The binder, a nanobody, covered a mostly helical surface on a VapC family toxin from a type II toxin-antitoxin system of the Terrabacteria group. That surface combined nonpolar side chains with basic and acidic patches and was bordered by short loops.

Target sequence: MKIVLDTNVLSELMKPQGSQTVKSWVAAQPRENLFTTSINQAEILGGIAIMPEGKRSKALQELAQAMFTEDFAGQILVFDSDSANCFAQITSDRRKKGKPIA

Starting nanobody: QVKLEESGGGSVQAGGSLRLSCAASGHFFNIHSMGWFRQVPGKEREGVARIGILIGRTWYADSVRDRFTISQDNAKNTVYLQMNSLKLEDTAIYYCTLRVVDEDEEDPMYEVWGQGTQVTVSS

Predicted complex (target, then binder):
Amino acid sequence: MKIVLDTNVLSELMKPQGSQTVKSWVAAQPRENLFTTSINQAEILGGIAIMPEGKRSKALQELAQAMFTEDFAGQILVFDSDSANCFAQITSDRRKKGKPIA
Amino acid sequence: QVKLEESGGGSVQAGGSLRLSCAASGHFFNIHSMGWFRQVPGKEREGVARIGILIGRTWYADSVRDRFTISQDNAKNTVYLQMNSLKLEDTAIYYCTLRVVDEDEEDPMYEVWGQGTQVTVSS
């Protein structure tokens, strides 16, 4: 069963004082089932890129690169424009019919 | 400064088992991964096993796969190497290594090495 770790979870894993509940939960999962997405990768790297330049942002950049290239090697799901278009169409159809989006 | 405390080495007959441990202490911002290299005198160091602390992903050298198991205790910043079915060829000095992240350095991600632990396998 694949488990997709989102940007918030990834951010907590990268923080030395991040949520111990999140870290413990991730540590309990089978490692081969842990994935993330290229969108989450872009969000993490983008958040670091807007930080003030300095030693801290450089350290986070190095950690993020290692996380995506080593920890998640072969386990980053590509989110492409076809998938985005499909999601947008489903969301629009549900709103036009007056159904809540869940 | 980061300090590594290594233990668990020694002598054992072929086919036997040993368990190495390595505990990280001192000042560091974060740890990416921990593991072991080994070195036979006169040869280059070779990677043995490594575990990524972020999600627990492991890597093993082909020569030890299925015989060695690396595991972690994050509450103590400690990793263990369980070495089973030991062979004469496993005789070496085993060095614990730690990839730290330290925001006070120009190169913020670097390796810290332990003093080394002798493992001797005899027939």

Residues are numbered sequentially along each chain, not by an antibody scheme. All structures and changes in binding came from computational prediction, with no laboratory measurement.

At the start, the binder's CDR1 lay near target Met14, Pro16 and Leu63. CDR2 covered target Val26, Leu34, Met67, Asp71 and Phe72, while CDR3 followed the helical stretch from Arg56 to Glu70. Each round was compared with the working design, the best one up to that point.

## Round 1: position 52

The CDR2 swap p.Gly52Gln ranked lower. Glycine had only grazed target Asp71, whereas glutamine lay against it and formed a hydrogen bond. However, binder Arg57 lost its packing with that same aspartate, so the new bond may have come at a neighbor's expense.

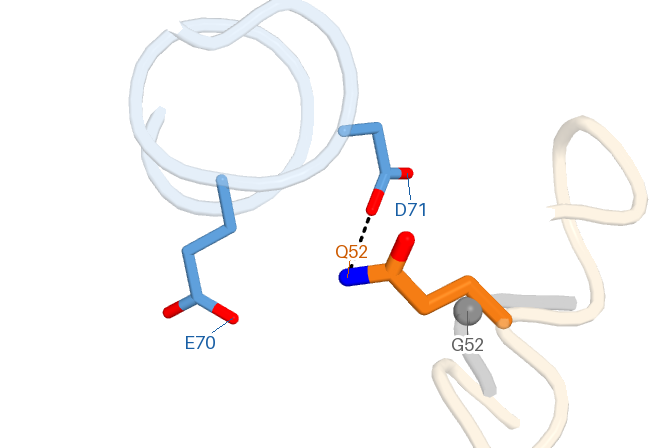
The p.Gly52Gln swap beside target Glu70 and Asp71, with the old side chain gray, the new one orange and target residues blue. Dashes in these pictures mark polar contacts in a single prediction; some don't hold up in repeat predictions, and the text doesn't count them.

## Round 2: position 30

With p.Asn30Met in CDR1, predicted affinity increased. Asparagine had made a hydrogen bond to the backbone of target Met14. Methionine gave that up and settled against target Met14, Lys15, Pro16 and Leu63. This largely nonpolar patch probably suited a flexible, hydrophobic side chain better than an amide. Met30 entered the working design.

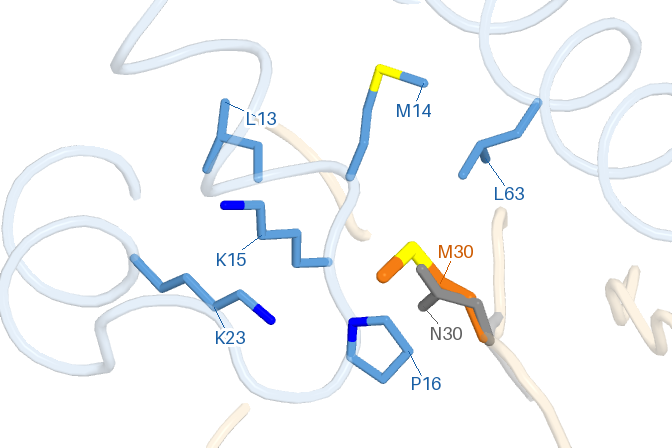
The p.Asn30Met swap among target Leu13, Met14, Lys15, Pro16 and Leu63.

## Round 3: position 108

In CDR3, p.Pro108Ala left the ranking essentially unchanged. Alanine rested against target Lys58 and Ala59 just as proline had, suggesting that these contacts did not require the rigid ring. Proline was retained.

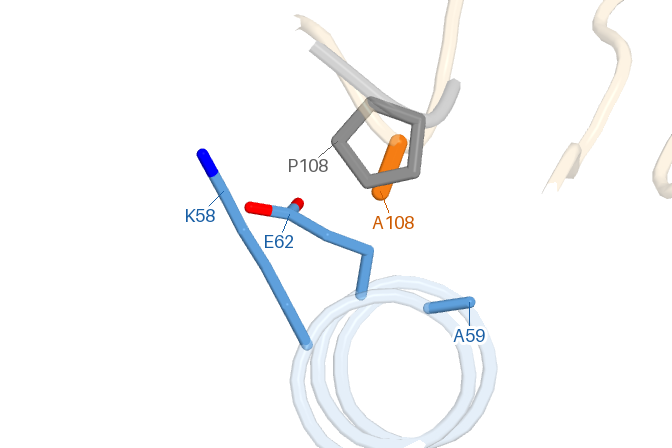
The p.Pro108Ala swap near target Lys58, Ala59 and Glu62.

## Round 4: position 32

The predicted effect of p.His32Tyr was negative. Histidine in CDR1 had touched target Leu63 and Ala66 and hydrogen-bonded to Asp71. Tyrosine kept these contacts, added packing with Met67 and Asp71, and bonded to the backbone of Ala66 and Met67. Meanwhile, binder Leu54 lost contact with target Asp71, and binder Arg57 exchanged its hold on target Ala73 for a backbone bond at Glu70. The larger ring may have disturbed CDR2.

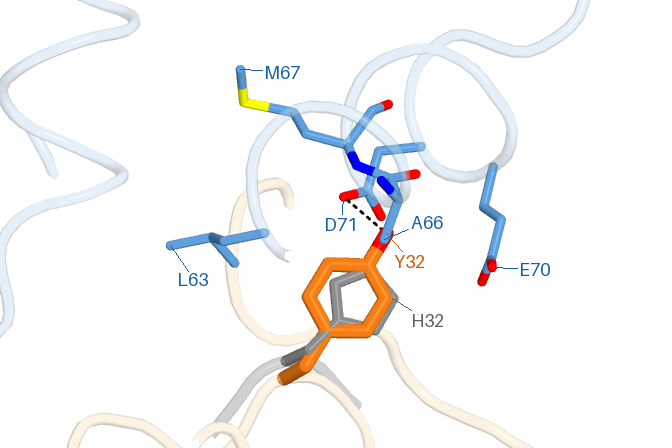
The p.His32Tyr swap with target Leu63, Ala66, Met67, Glu70 and Asp71.

## Round 5: positions 55, 56, 57 and 99

The combination p.Ile55Val + p.Gly56Asn + p.Arg57Lys + p.Arg99Asn gave a predicted loss. The shorter valine no longer reached target Leu34, and Asn56 bonded to the backbone of target Ala27 where glycine had bonded to Arg31. Lys57 lost arginine's bonds to target Asp71, Ala73 and Gln75, gained one to the Glu70 backbone, and brought its positive charge near target Arg31. Asn99 abandoned the salt bridge with target Glu70. Any of these could have contributed.

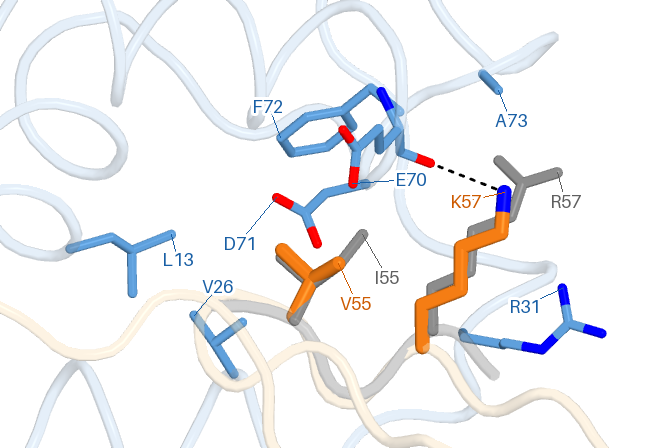
The p.Ile55Val and p.Arg57Lys swaps near target Val26, Arg31, Glu70, Asp71, Phe72 and Ala73.

## Round 6: position 107

A predicted gain followed p.Asp107Lys in CDR3. Aspartate had sat close to the like charge of target Glu62, while lysine made no persistent contact with the target. Relief of repulsion was a plausible explanation, although neighbors also shifted: binder Glu103 gained contact with target Lys55, and binder Glu106 lost a backbone bond to target Lys58. Lys107 was carried forward.

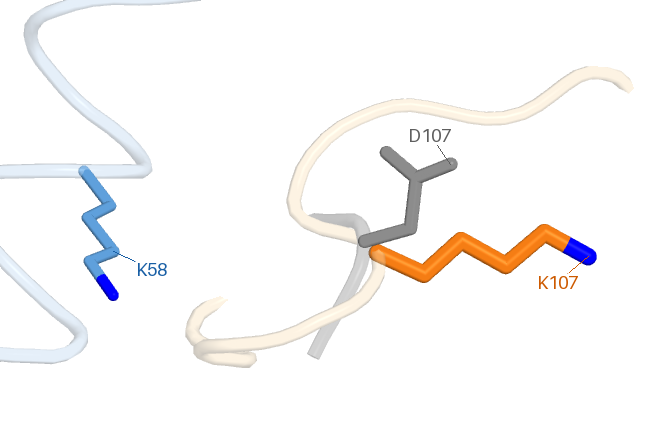
The p.Asp107Lys swap near target Lys58.

## Round 7: positions 52, 54, 58 and 103

Together, p.Gly52Leu + p.Leu54Phe + p.Thr58Ile + p.Glu103Thr ranked higher. Leu52 lay against target Glu70 and Asp71, where glycine had made no lasting contact. Phe54 kept leucine's contacts with target Met67 and Asp71, extended to Leu13, Met14 and Leu63, and added a backbone hydrogen bond with Asp71.

Ile58 merely brushed target Arg31. Thr103 gave up glutamate's salt bridge with target Arg56 but rested against Arg56 and Ala59. Fuller coverage of nonpolar surface may have helped, though no single swap could be credited. All four joined the working design.

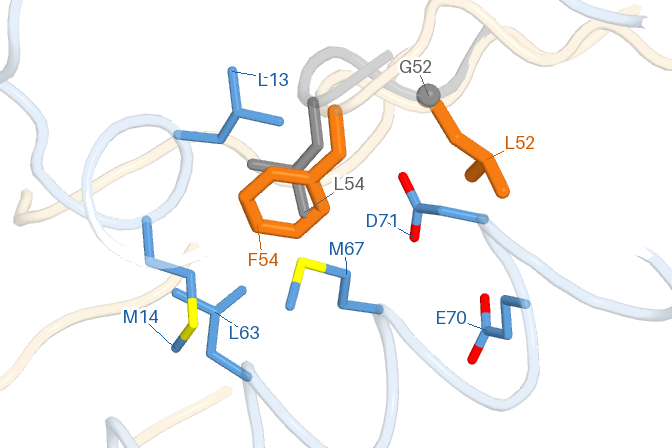
The p.Leu54Phe and p.Gly52Leu swaps with target Leu13, Met14, Leu63, Met67, Glu70 and Asp71.

## Round 8: positions 29, 52, 55 and 103

Predicted affinity decreased sharply with p.Phe29Asp + p.Leu52Gly + p.Ile55Leu + p.Thr103Glu. Phe29 had covered target Pro16 and Leu60, but aspartate only skimmed Pro16. Gly52 gave up leucine's packing with target Glu70 and Asp71, and the restored Glu103 did not recover its salt bridge. Leu55 kept isoleucine's contacts with target Leu34 and Phe72. Thinner packing at several sites probably added up.

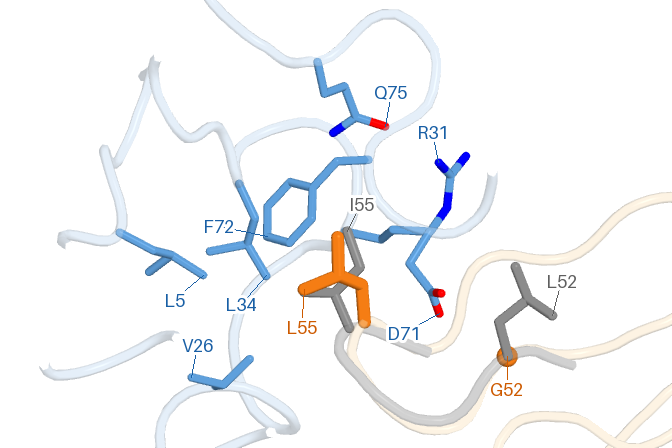
The p.Ile55Leu and p.Leu52Gly swaps near target Val26, Arg31, Leu34, Asp71 and Phe72.

## Round 9: positions 57, 58, 101 and 102

The set p.Arg57Lys + p.Ile58Val + p.Val101Glu + p.Asp102Leu produced a large predicted loss. Lysine lost arginine's hydrogen bonds to the backbone of target Glu70 and Asp71, kept the one to Ala73 and added one to Gln75. Val58 leaned on target Arg31. In CDR3, Glu101 put a charge against target Ala59, which valine had lightly touched, and Leu102 found no stable partner. Binder Thr103 also lost contact with target Arg56 and Ala59, so the cause could have lain in either loop.

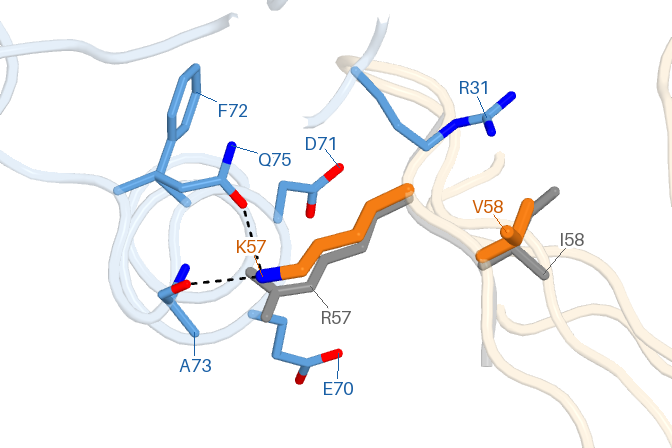
The p.Arg57Lys and p.Ile58Val swaps with target Arg31, Glu70, Asp71, Ala73 and Gln75.

## Round 10: positions 29, 52, 57 and 103

With p.Phe29Leu + p.Leu52Tyr + p.Arg57Gly + p.Thr103Ser, the design ranked far lower. Leu29 kept target Pro16 but lost Leu60, Tyr52 kept Glu70 but lost Asp71, and Ser103 kept Arg56 but lost Ala59. Gly57 surrendered all of arginine's hydrogen bonds, and binder Gly56 lost its backbone bond to target Arg31. Every swap removed something, and their shares could not be separated.

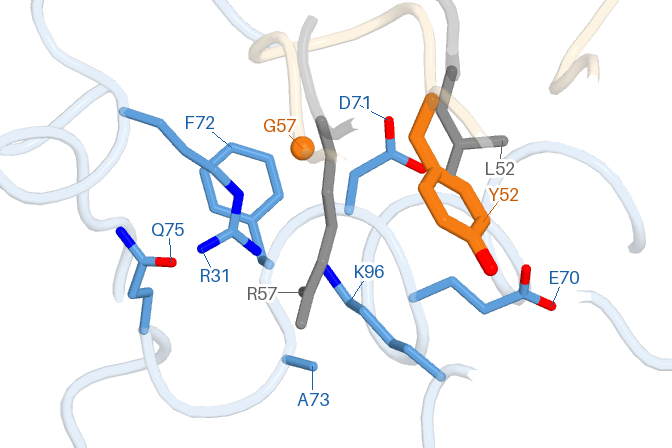
The p.Arg57Gly and p.Leu52Tyr swaps near target Arg31, Glu70, Asp71 and Ala73.

## Round 11: position 52

On its own, p.Leu52Phe had a neutral predicted effect. Phenylalanine kept leucine's contact with target Glu70 but not with Asp71. Binder Ile55 gained contact with that aspartate, while binder Arg57 lost a bond to its backbone. The site apparently accepted either hydrophobic residue, and leucine stayed.

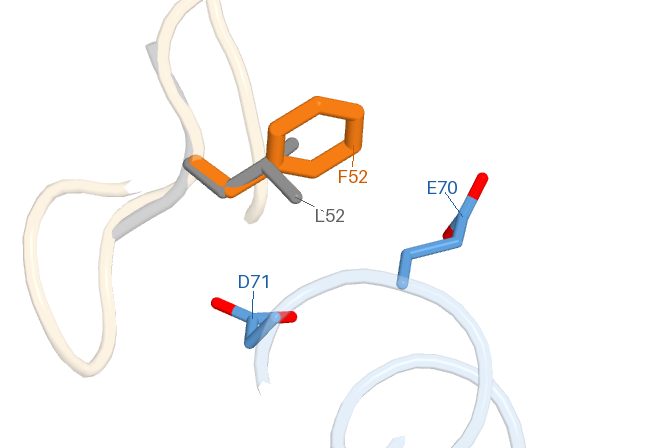
The p.Leu52Phe swap beside target Glu70 and Asp71.

## Round 12: position 57

Predicted affinity held steady with p.Arg57Thr. Arginine had hydrogen-bonded to the backbone of target Glu70, Asp71 and Ala73, whereas threonine kept only the bond and packing at Asp71. The wider network therefore seemed dispensable, a caution against blaming earlier combined losses on arginine's removal alone. The working design kept Arg57.

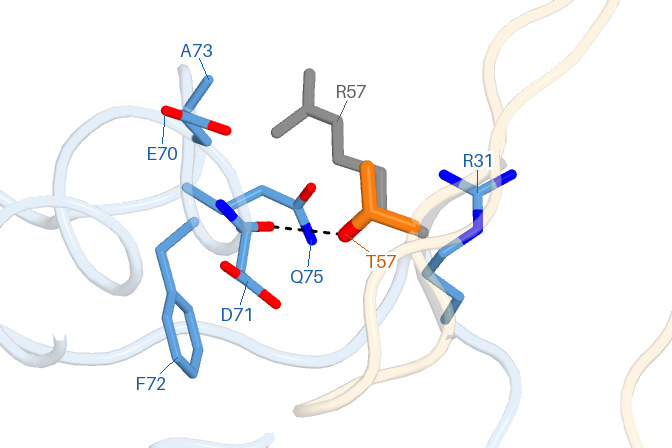
The p.Arg57Thr swap near target Glu70, Asp71, Phe72 and Ala73.

## Round 13: position 29

For p.Phe29Gln, the predicted effect was negative. The aromatic ring had rested on target Pro16 and Leu60, while glutamine made only glancing contact with Pro16. Aspartate and leucine had also failed to reach Leu60 in combined swaps, so a large hydrophobic side chain was probably needed to span both residues.

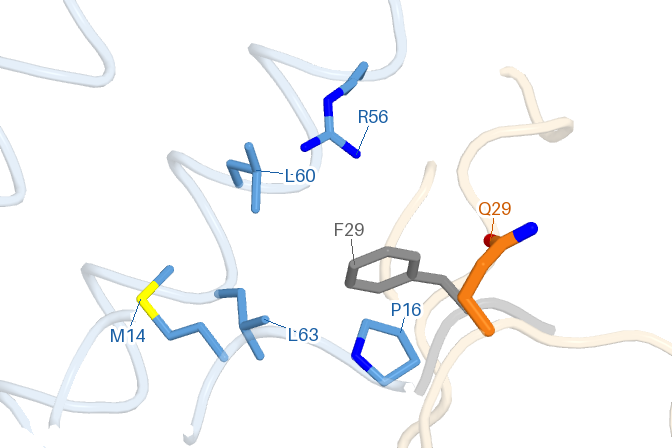
The p.Phe29Gln swap with target Met14, Pro16, Arg56, Leu60 and Leu63.

## Round 14: position 30

The swap p.Met30Leu brought no appreciable predicted gain or loss. Leucine lost methionine's contact with target Met14 but still covered Pro16 and Leu63. Hydrophobic character seemed to matter more here than exact shape. Methionine remained.

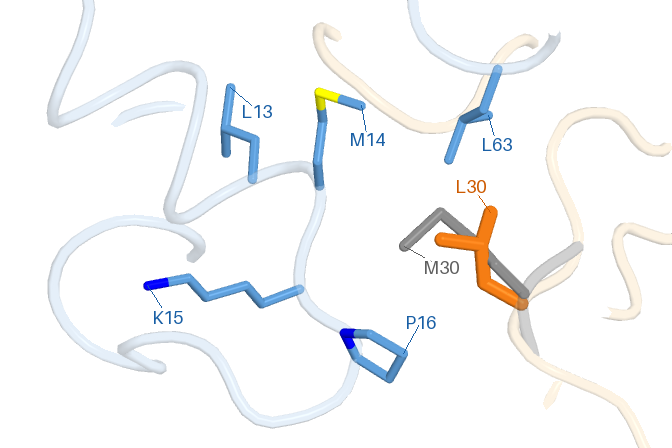
The p.Met30Leu swap among target Leu13, Met14, Lys15, Pro16 and Leu63.

## Round 15: position 56

After p.Gly56Leu, the design ranked about level. Leucine preserved glycine's backbone hydrogen bond with target Arg31 and added contact with Ala27. There was evidently room for a side chain, but the extra contact brought no predicted benefit, and glycine was kept.

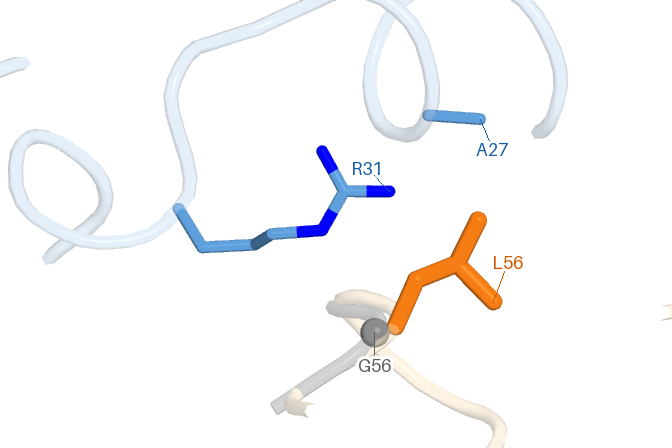
The p.Gly56Leu swap beside target Ala27 and Arg31.

## Round 16: positions 30, 54, 58 and 109

Combining p.Met30Arg + p.Phe54Leu + p.Ile58Thr + p.Met109Leu had a strongly negative predicted effect. Arg30 bonded to the backbone of target Leu13, but lost methionine's contacts with Met14 and Pro16 and approached the like charge of Lys23. Leu54 lost phenylalanine's reach to target Leu13, Met14 and Leu63, along with the backbone bond to Asp71.

Thr58 gave up only a faint contact with target Arg31, and Leu109 met target Glu62 as methionine had. Uncovering the nonpolar patch from two sides was a likely cause, though it was not isolated.

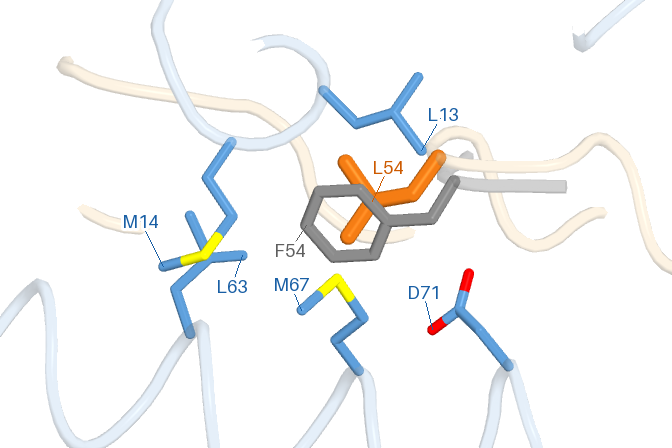
The p.Phe54Leu swap with target Leu13, Met14, Leu63, Met67 and Asp71.

## Round 17: position 52

With p.Leu52Glu, predicted affinity decreased. Glutamate lay against target Glu70 and Asp71 as leucine had, and even bonded to the Asp71 backbone. It also placed a negative charge beside two others, and binder Arg57 lost its bond to the backbone of target Glu70. Repulsion probably outweighed the new bond. As with glutamine earlier, a hydrogen bond from this position did not improve the ranking.

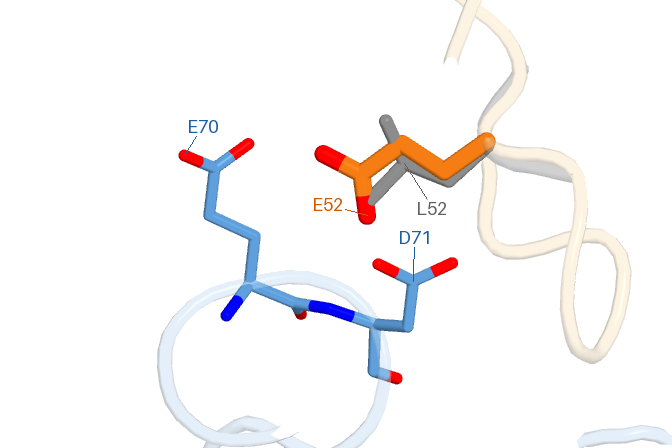
The p.Leu52Glu swap beside target Glu70 and Asp71.

## What the target wanted

The best design overall emerged from round 7 and carried p.Asn30Met + p.Gly52Leu + p.Leu54Phe + p.Thr58Ile + p.Glu103Thr + p.Asp107Lys. It ranked far higher than the starting nanobody, and its interface was predicted with confidence.

Final nanobody: QVKLEESGGGSVQAGGSLRLSCAASGHFFMIHSMGWFRQVPGKEREGVARILIFIGRIWYADSVRDRFTISQDNAKNTVYLQMNSLKLEDTAIYYCTLRVVDTDEEKPMYEVWGQGTQVTVSS

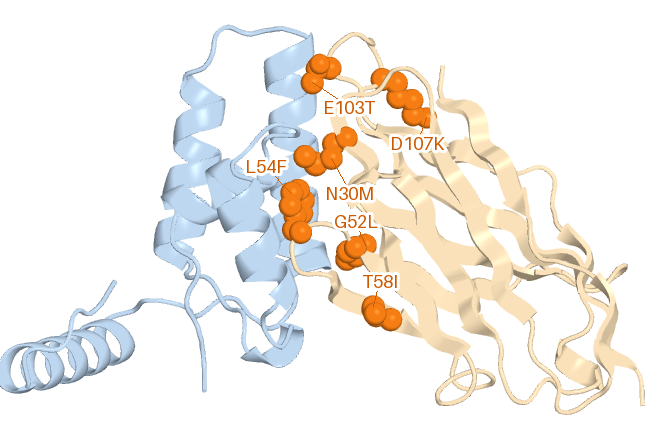
The whole final complex, with the target pale blue, the binder pale orange and side chains that differ from the start as orange spheres.

The predictions favored hydrophobic coverage of target Leu13, Met14, Pro16, Leu60, Leu63 and Met67. On the binder, that meant phenylalanine at 29 and methionine or leucine at 30. Phenylalanine at 54 and isoleucine at 55, the latter against target Leu34 and Phe72, extended the coverage, although neither was tested alone.

Around target Glu70 and Asp71, the predictions favored leucine or phenylalanine at binder position 52 and histidine over tyrosine at 32. Binder Arg99 supplied a salt bridge to Glu70, though its contribution was never isolated. Binder positions 56, 57 and 108 were more forgiving, accepting leucine, threonine and alanine, respectively.

The modelled outcomes argued against acidic side chains at binder positions 52 and 107, near the target's own acids, and against polar residues at 29 and 30. Added hydrogen bonds were a poor guide to predicted affinity when they came with repulsion or displaced a neighbor's contacts.